Researcher: The target is CutA, a divalent-cation tolerance protein from Bacillota: MDKYIIVTTLCNKEKIANKIIDTLLEKKLVVGTQISKVHSKYCWNNELEECDEYKLEFRTKESLFSKIENEIKTIHDYDVCEISYYEIKNGSKEFLNWIDENVK

The starting design is a 90-residue minibinder: GSELISALQAEYNREWDETDDKLESLSNDEIVEYLAANGMQDEADAYADGVESGEGEETLQAIYRLIGRQYDRAFRQEAREIRRRLRQQQ

The two are predicted to dock like this:
């Protein structure tokens, strides 16, 4: 049985965010996307870094993750692309059926 | 603090958007000339080869990624300098 997941990635350019979203939807690899504007702060090499980012979230199936990761990497322009997912442990029946019916 | 970083970032993103828009408006020969004039000769040669082999769109997408990466690196370096100066003022 396939698992339902939310895939996340972060980028700092709106055109890149939209290109990722449009590509994944067109190829039916994801069903719903959310864009959030976030301000990120983190430590890197003992330096505090910060920037504004677009957080992208995609609803899909775990079996599609490798294809999704490859598509994102073709578009994404960070040196290190954060691409990860969490499992949807439970969801309303209608929501999970929507995922099943609209991705490959 | 963070407002200055956000404003700086918006400036870098605007410059990248303008570069992206310009490249989209250029013919294949003009793109090659633009890349060469901007110190990106290897990319200019790769684009000319890609167009000739029918892989122009794929090659240009890779070049966009490199340009975007350059803008991101420049922004992060300048943002770090701004944060250091603000801490010295406190």
């Amino acid at each position: 049985m396939d698992k339902y997941i939310i895939v996340t990635t972060l980028c700092n350019k709106e055109k890149i965010a939209n290109k990722i979203i449009d590509t994944l939807l067109e190829k039916k690899l994801v069903v719903g996307t959310q864009i959030s504007k976030v301000h990120s702060k983190y430590c890197w090499n003992n330096e505090l870094e910060e920037c504004d980012e677009y957080k992208l979230e995609f609803r899909t199936k775990e079996s599609l993750f490798s294809k999704i990761e490859n598509e994102i990497k073709t578009i994404h322009d960070y040196d290190v692309c954060e691409i990860s997912y969490y499992e949807i442990k439970n969801g309303s029946k209608e929501f999970l059926n929507w995922i099943d019916e609209n991705v490959k | 603090g963070s407002e200055l970083i956000s404003a700086l970032q918006a400036e870098y993103n605007r410059e990248w958007d303008e570069t992206d828009d310009k490249l989209e408006s250029l013919s294949n020969d003009e793109i090659v000339e633009y890349l060469a004039a901007n110190g990106m000769q290897d990319e200019a040669d790769a684009y000319a080869d890609g167009v000739e082999s029918g892989e122009g769109e794929e090659t240009l997408q890779a070049i966009y990624r490199l340009i975007g990466r350059q803008y991101d690196r420049a922004f992060r370096q300048e943002a770090r300098e701004i944060r250091r100066r603000l801490r010295q003022q406190q």

Where does it sit?

Modeller: Binder helices 1 and 4 cover three parts of the target: a lysine-rich stretch from N12 to K19, strands that include the acidic run from E47 to D52, and a helix end and loop from K73 to D79. All the structures and binding effects we discuss are computed, not measured.

Researcher: Each mutant builds on the best design so far, the incumbent. Binder I5 rests against target E50, while binder Q9 touches target C51 and hydrogen-bonds to the D52 backbone. How do I5V and Q9E affect the favourability of binding?

Modeller: It is predicted to be about the same, so the incumbent stays. Those contacts survive, and E9 adds a hydrogen bond to target N12, perhaps offset by repulsion from D52.

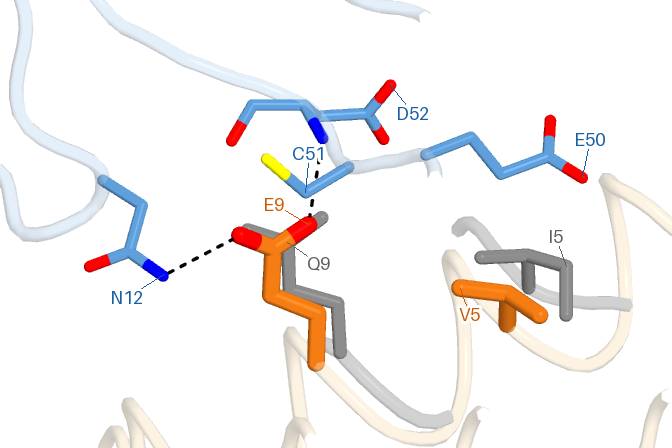
Q9E and I5V beside target N12, E50, C51 and D52, with old side chains gray, new ones orange and target residues blue. In every panel, a dashed line is a polar contact in that particular model; the text counts only contacts that most of the models share.

Researcher: Binder D17 grazes target K15, and binder D20 forms a salt bridge with it. True or false: D17M with D20P strengthens binding.

Modeller: False; predicted binding gets weaker, and no reliable pose emerges. Losing the bridge may hurt, and proline probably disrupts helix 1.

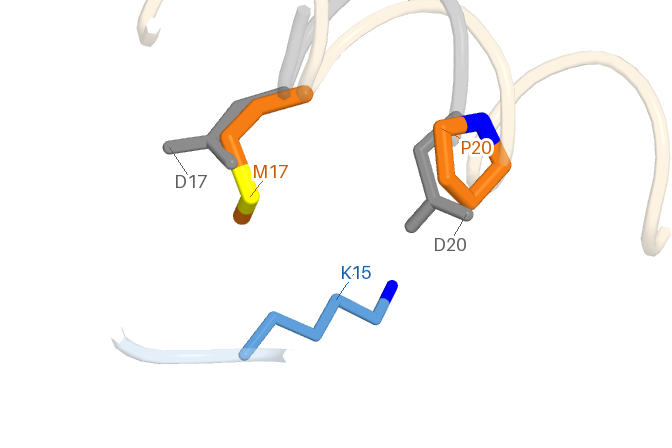
D17M and D20P beside target K15.

Researcher: Binder R65 hydrogen-bonds to the target backbone at K73 and H76. Binder R76 engages target Y42 and E49, and binder R84 pairs with target E47. Do R65Y, R76V and R84Y make a gain-of-binding mutant?

Modeller: No, it is predicted to lose binding, and its placement is uncertain. Removing three arginines facing a largely acidic surface is a plausible cause.

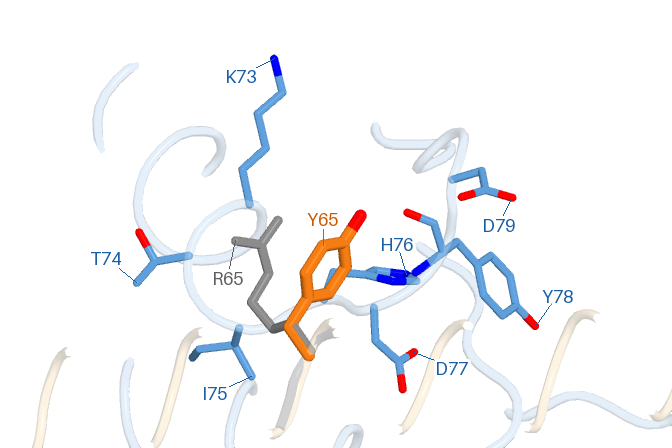
R65Y laid onto the incumbent's pose, beside target K73 to D79.

Researcher: Binder Y64 makes no lasting contact, while its neighbour R65 holds that backbone and touches target I75. Tell me whether Y64R with R65Q affects binding.

Modeller: It seems to: predicted binding improves, and this becomes the incumbent. Q65 hydrogen-bonds to the target backbone at K73, T74 and H76, suggesting that its amide suits this helix end. R64 lies near target K15 and K19 despite their like charge, and its contribution is unclear.

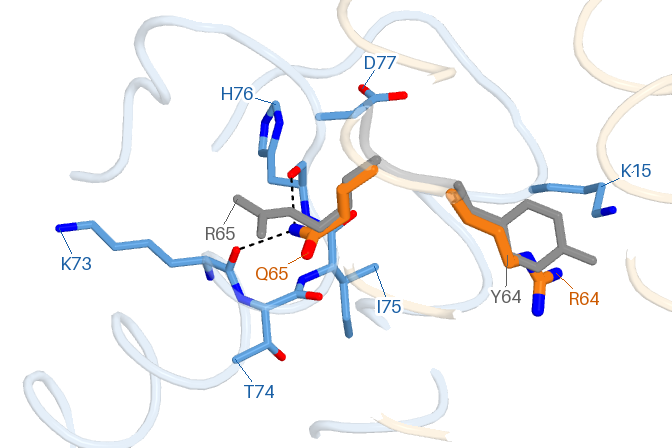
R65Q and Y64R beside target K15 and K73 to D77.

Researcher: Binder D17 still grazes target K15, and binder R69 now lies along target D77, Y78 and D79. Does D17G with R69Y retain, exceed or fall short of the incumbent's binding?

Modeller: It falls short in the prediction. Y69 touches target Y78 and makes a backbone hydrogen bond with D77, but binder R73 loses its salt bridge to target D79. G17 has no stable contact and may loosen its helix.

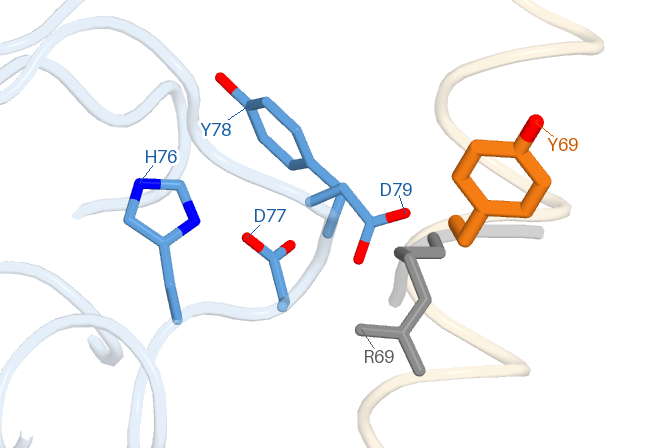
R69Y beside target H76 to D79.

Researcher: Binder W16 lies against target K13, K15 and I16, and binder D20 pairs with that K15. Describe how the mutant with W16F and D20Y binds compared with the incumbent.

Modeller: It is predicted to bind more tightly, and both edits carry forward. F16 keeps target K13 and I16, while Y20 and binder D17 settle against target K15. The two rings may fit the isoleucine and the lysines' hydrocarbon stems better, though neither edit can be credited alone.

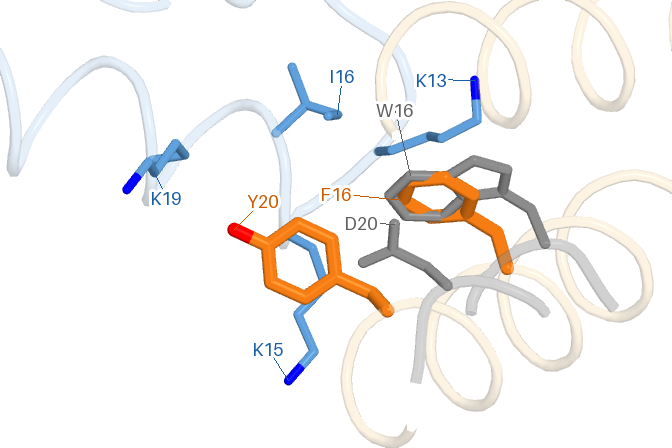
W16F and D20Y beside target K13, K15, I16 and K19.

Researcher: Binder Y20 now covers target K15, and binder Q65 holds the target's helix end. How do the reversions Y20D and Q65R affect the favourability of binding?

Modeller: The computed favourability goes down. D20 regains its salt bridge and R65 touches more residues, though binder Q61 packs less against target T74. More contacts evidently need not mean a better fit.

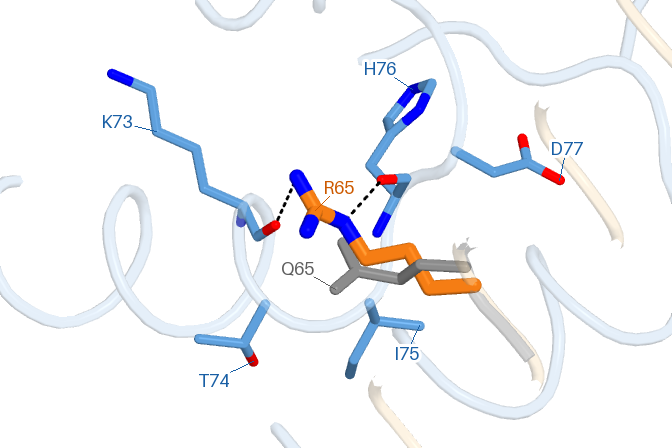
Q65R beside target K73 to D77.

Researcher: Binder S2 hydrogen-bonds to target E50, binder R80 pairs with target E49, and binder R83 bonds to the target's L48 backbone. True or false: S2Q, R80M and R83F together strengthen binding.

Modeller: False; modelled binding gets weaker. Q2, M80 and F83 lean on target H39, E47 and E50 respectively. Such packing is probably a poor substitute for polar bonds along an acidic strand.

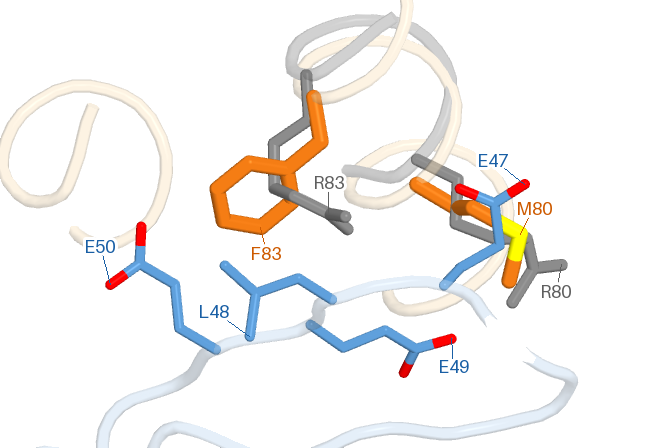
R83F and R80M beside target E47 to E50.

Researcher: Binder Q61 hydrogen-bonds to target T74 and touches I75. Binder Y71 and R87 only brush target K13 and E47 respectively. Should Q61L, Y71F and R87I count as a gain of binding?

Modeller: No, the predicted effect is about neutral, so the incumbent stays. L61 keeps only target I75, F71 still brushes target K13, and I87 has no regular partner. New salt bridges from binder R80 and R84 to target E47 may offset the lost hydrogen bond.

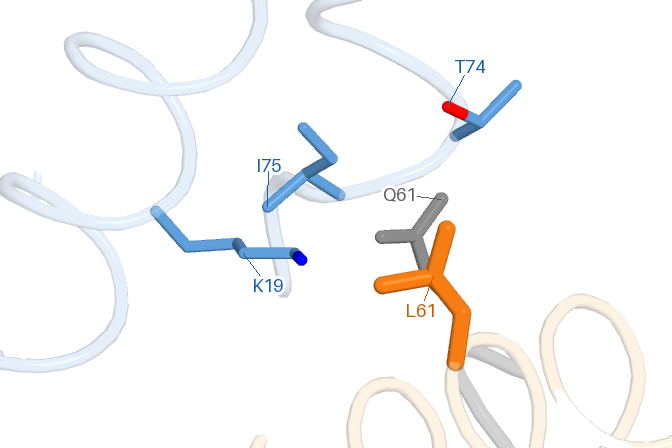
Q61L beside target K19, T74 and I75.

Researcher: Binder Y20 covers target K15, binder R64 sits near target K19, and binder F75 rests on target C51. Tell me whether Y20A, R64V and F75I affect binding.

Modeller: They seem to: predicted binding weakens greatly. A20 still touches target K15, but V64 has no stable contact and I75 merely skims target N12. Losing two aromatic rings probably leaves the interface poorly filled.

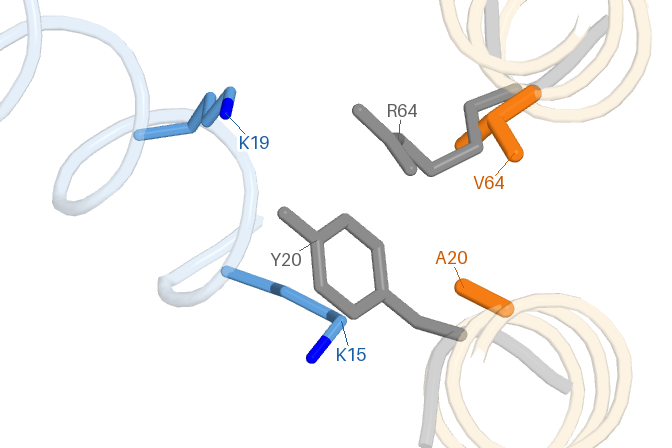
Y20A and R64V beside target K15 and K19.

Researcher: Binder Q61 bonds to target T74, and binder R80 pairs with target E49. Does Q61H with R80K retain, exceed or fall short of the incumbent's binding?

Modeller: It is predicted to fall short. K80 pairs with target E47 instead, H61 hardly reaches target T74, and binder Q65 loses target I75. A looser hold on the helix end may be responsible.

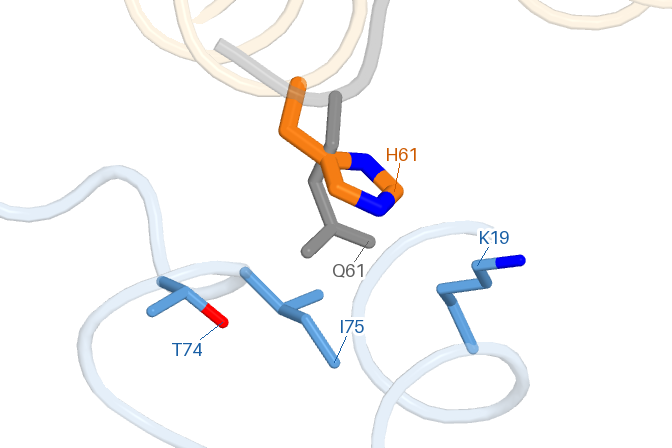
Q61H beside target K19, T74 and I75.

Researcher: Binder S2 bonds to target E50, and binder R64 neighbours target K19. How does the mutant with S2E and R64F compare with the incumbent?

Modeller: It is expected to bind more weakly. E2 puts a negative charge beside target E50, which also loses its contact with binder I5, and F64 finds no partner. The new repulsion may outweigh any relief from removing the arginine.

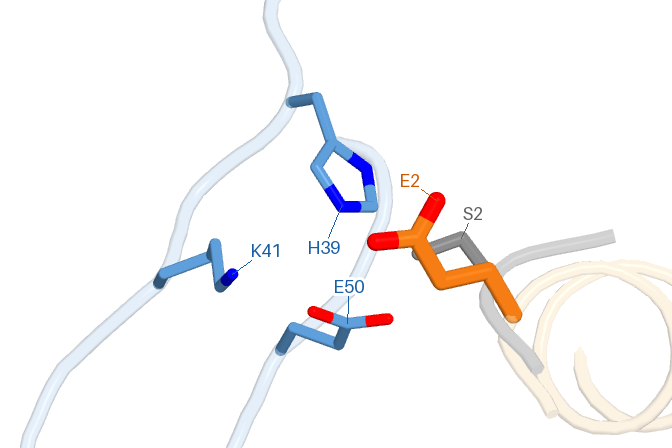
S2E beside target H39, K41 and E50.

Researcher: Binder F16 sits against target K13 and I16, and the backbone of binder G68 hydrogen-bonds to that K13. What do F16L and G68V do to the favourability of binding?

Modeller: It drops sharply in the prediction, leaving no dependable pose. Valine may crowd a close approach that glycine allows, and leucine may fill the ring's space poorly.

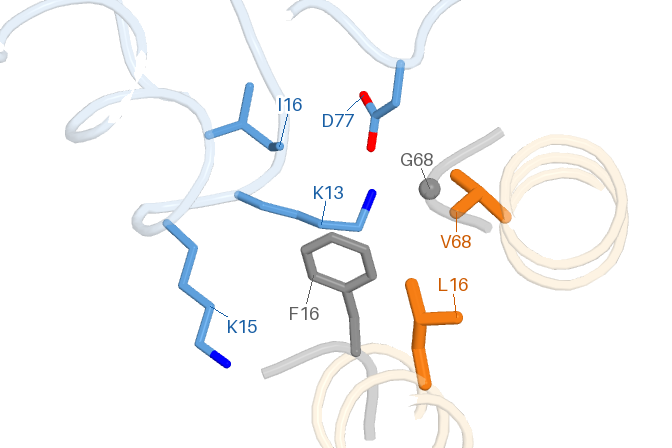
G68V and F16L beside target K13, K15, I16 and D77.

Researcher: Binder D17 touches target K15, and binder R83 holds target L48. True or false: D17E with R83E strengthens binding.

Modeller: False; predicted binding gets far weaker, and the binder cannot be placed reliably. I suspect the charge reversal at binder position 83, near target E47, E49 and E50, but D17E could contribute.

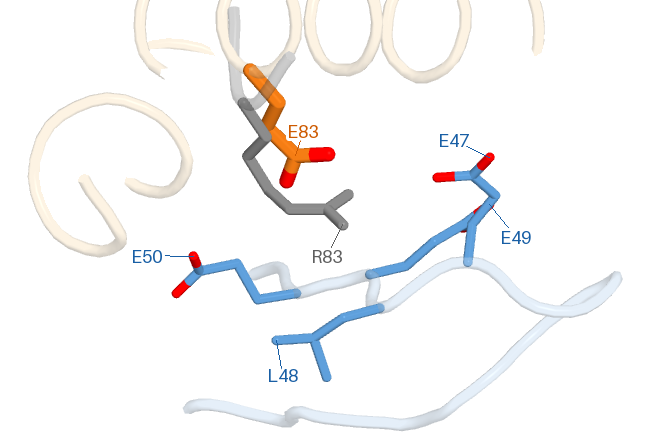
R83E laid onto the incumbent's pose, beside target E47 to E50.

Researcher: Binder Q9 bonds to the target backbone at D52, and binder Q65 does so at K73 and H76. Binder R73 pairs with target D79. Do Q9S, Q65N and R73N make a gain-of-binding mutant?

Modeller: No, it is predicted to lose binding. S9 keeps its bond, but N65 loses the one to target K73, and N73 lets go of target D79. Shorter reach and lost charge probably both matter.

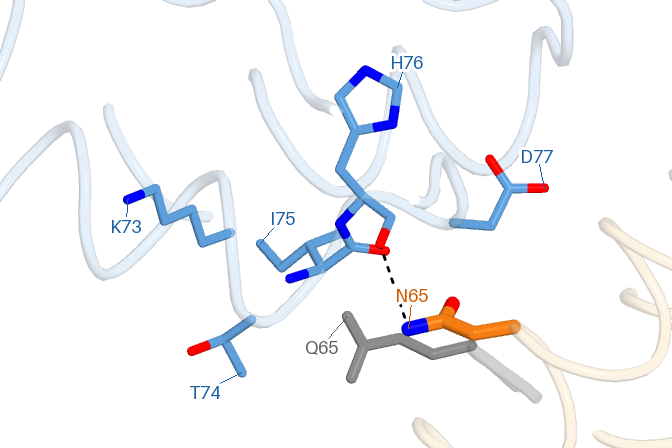
Q65N beside target K73 to D77.

Researcher: Binder F16 and Y20 together cover target K13, K15 and I16. Tell me whether F16I with Y20W affects binding.

Modeller: It seems to: modelled binding weakens severely, with no trustworthy pose to inspect. Both replacements are hydrophobic, which suggests that shape matters at this patch.

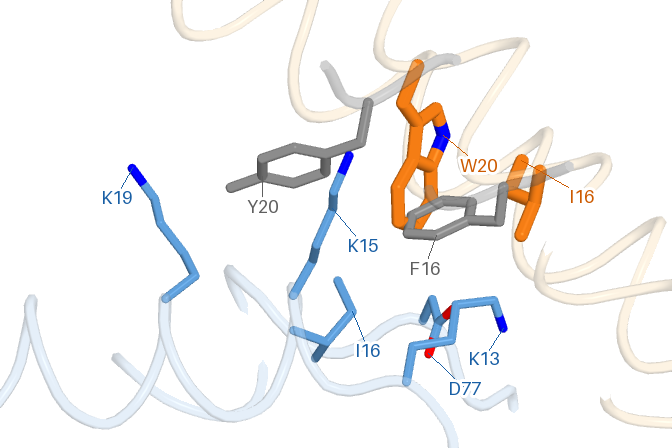
Y20W and F16I beside target K13, K15, I16 and K19.

Researcher: Binder F16 meets target K13 and I16, while binder R73 bridges to target D79. Does F16E with R73M retain, exceed or fall short of the incumbent's binding?

Modeller: It is predicted to fall far short, again without a settled pose. Despite the nearby lysines, glutamate probably cannot replace the ring's packing, and methionine cannot form the salt bridge.

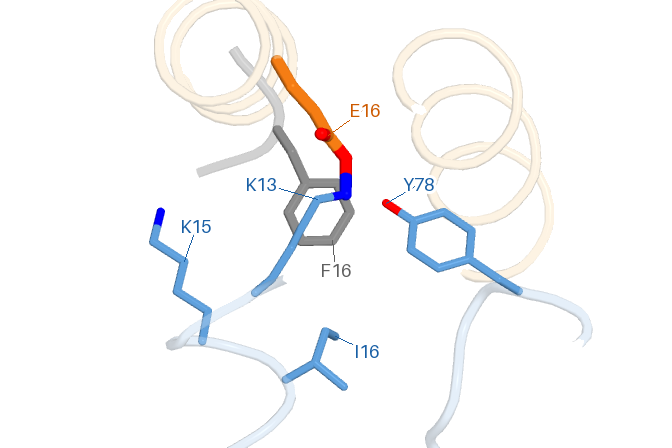
F16E beside target K13, K15, I16 and Y78.

Researcher: Binder T19, in helix 1, and E52, in helix 3, have no lasting target contacts. Binder D72 hydrogen-bonds to target N12 and touches Y78. Describe how the mutant with T19V, E52R and D72R compares with the incumbent.

Modeller: It is predicted to bind more tightly and becomes the incumbent. R72 keeps only target Y78, while V19 and R52 still lack partners. Binder R84 gains a salt bridge to target E47, and binder R76 loses its bond to target Y42. These contacts do not clearly explain the gain, though a more positive binder may suit the site's acidic parts.

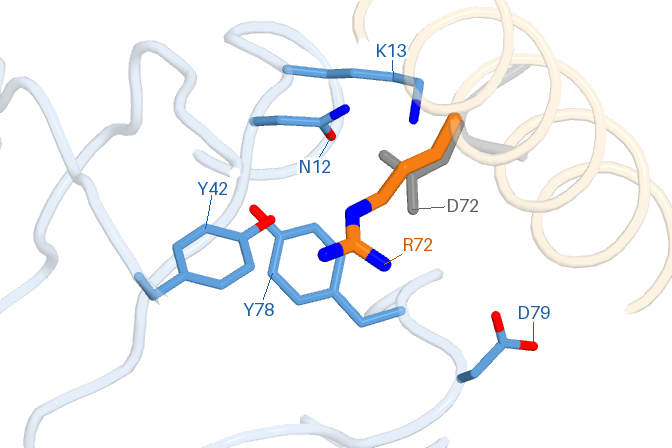
D72R beside target N12, K13, Y42, Y78 and D79.

Researcher: Binder R69 touches target D79, and binder R83 bonds to the target's L48 backbone and pairs with E50. How do R69A and R83Y affect the favourability of binding?

Modeller: It goes down in the prediction. A69 scarcely reaches target D77, and Y83 lies against target L48 and E50 without either polar bond. The acidic surface probably favours the arginines.

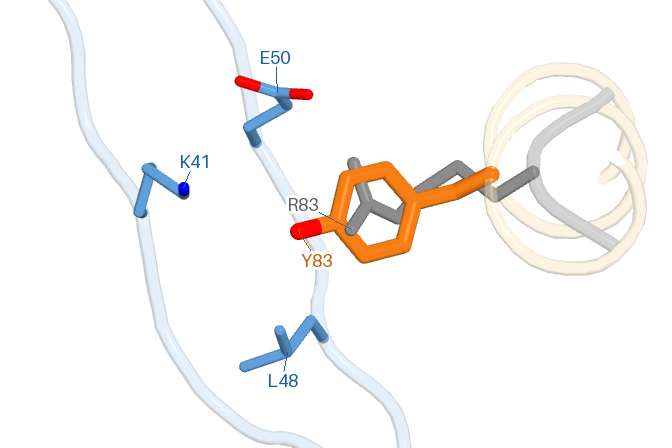
R83Y beside target K41, L48 and E50.

Researcher: Which design is best overall?

Modeller: The one carrying W16F, T19V, D20Y, E52R, Y64R, R65Q and D72R. It is predicted to bind far better than the start, with a confidently modelled interface. Its sequence is: GSELISALQAEYNREFDEVYDKLESLSNDEIVEYLAANGMQDEADAYADGVRSGEGEETLQAIRQLIGRQYRRAFRQEAREIRRRLRQQQ

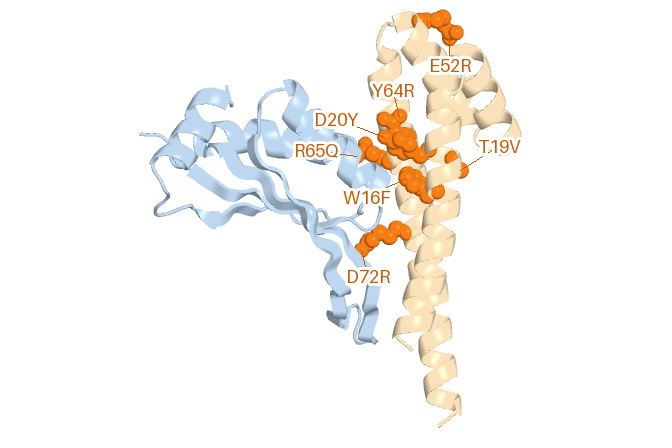
The final complex, with the target pale blue, the binder pale orange and side chains that differ from the start as orange spheres.

Researcher: What does this target want from a binder?

Modeller: The edits come in groups, so individual roles are inferred. On binder helix 1, the predictions favour the aromatic F16 and Y20 against target K13, K15 and I16, and a small hydrogen-bonding S2 beside target E50.

On helix 4, they favour glutamine at 65 for the target backbone around K73 to H76, glycine at 68 beside target K13, and phenylalanine at 75 against target C51. Binder position 61 suits glutamine and appears to tolerate leucine. Arginines at 69, 72 and 73 face the target's Y78 and D79 loop, while those at 76, 80, 83 and 84 line its acidic strand.

The predictions argue against proline or glycine within helix 1, losing the ring at binder position 16, shortening Q65, enlarging G68, and placing acids or uncharged substitutes for arginine opposite the target's glutamates.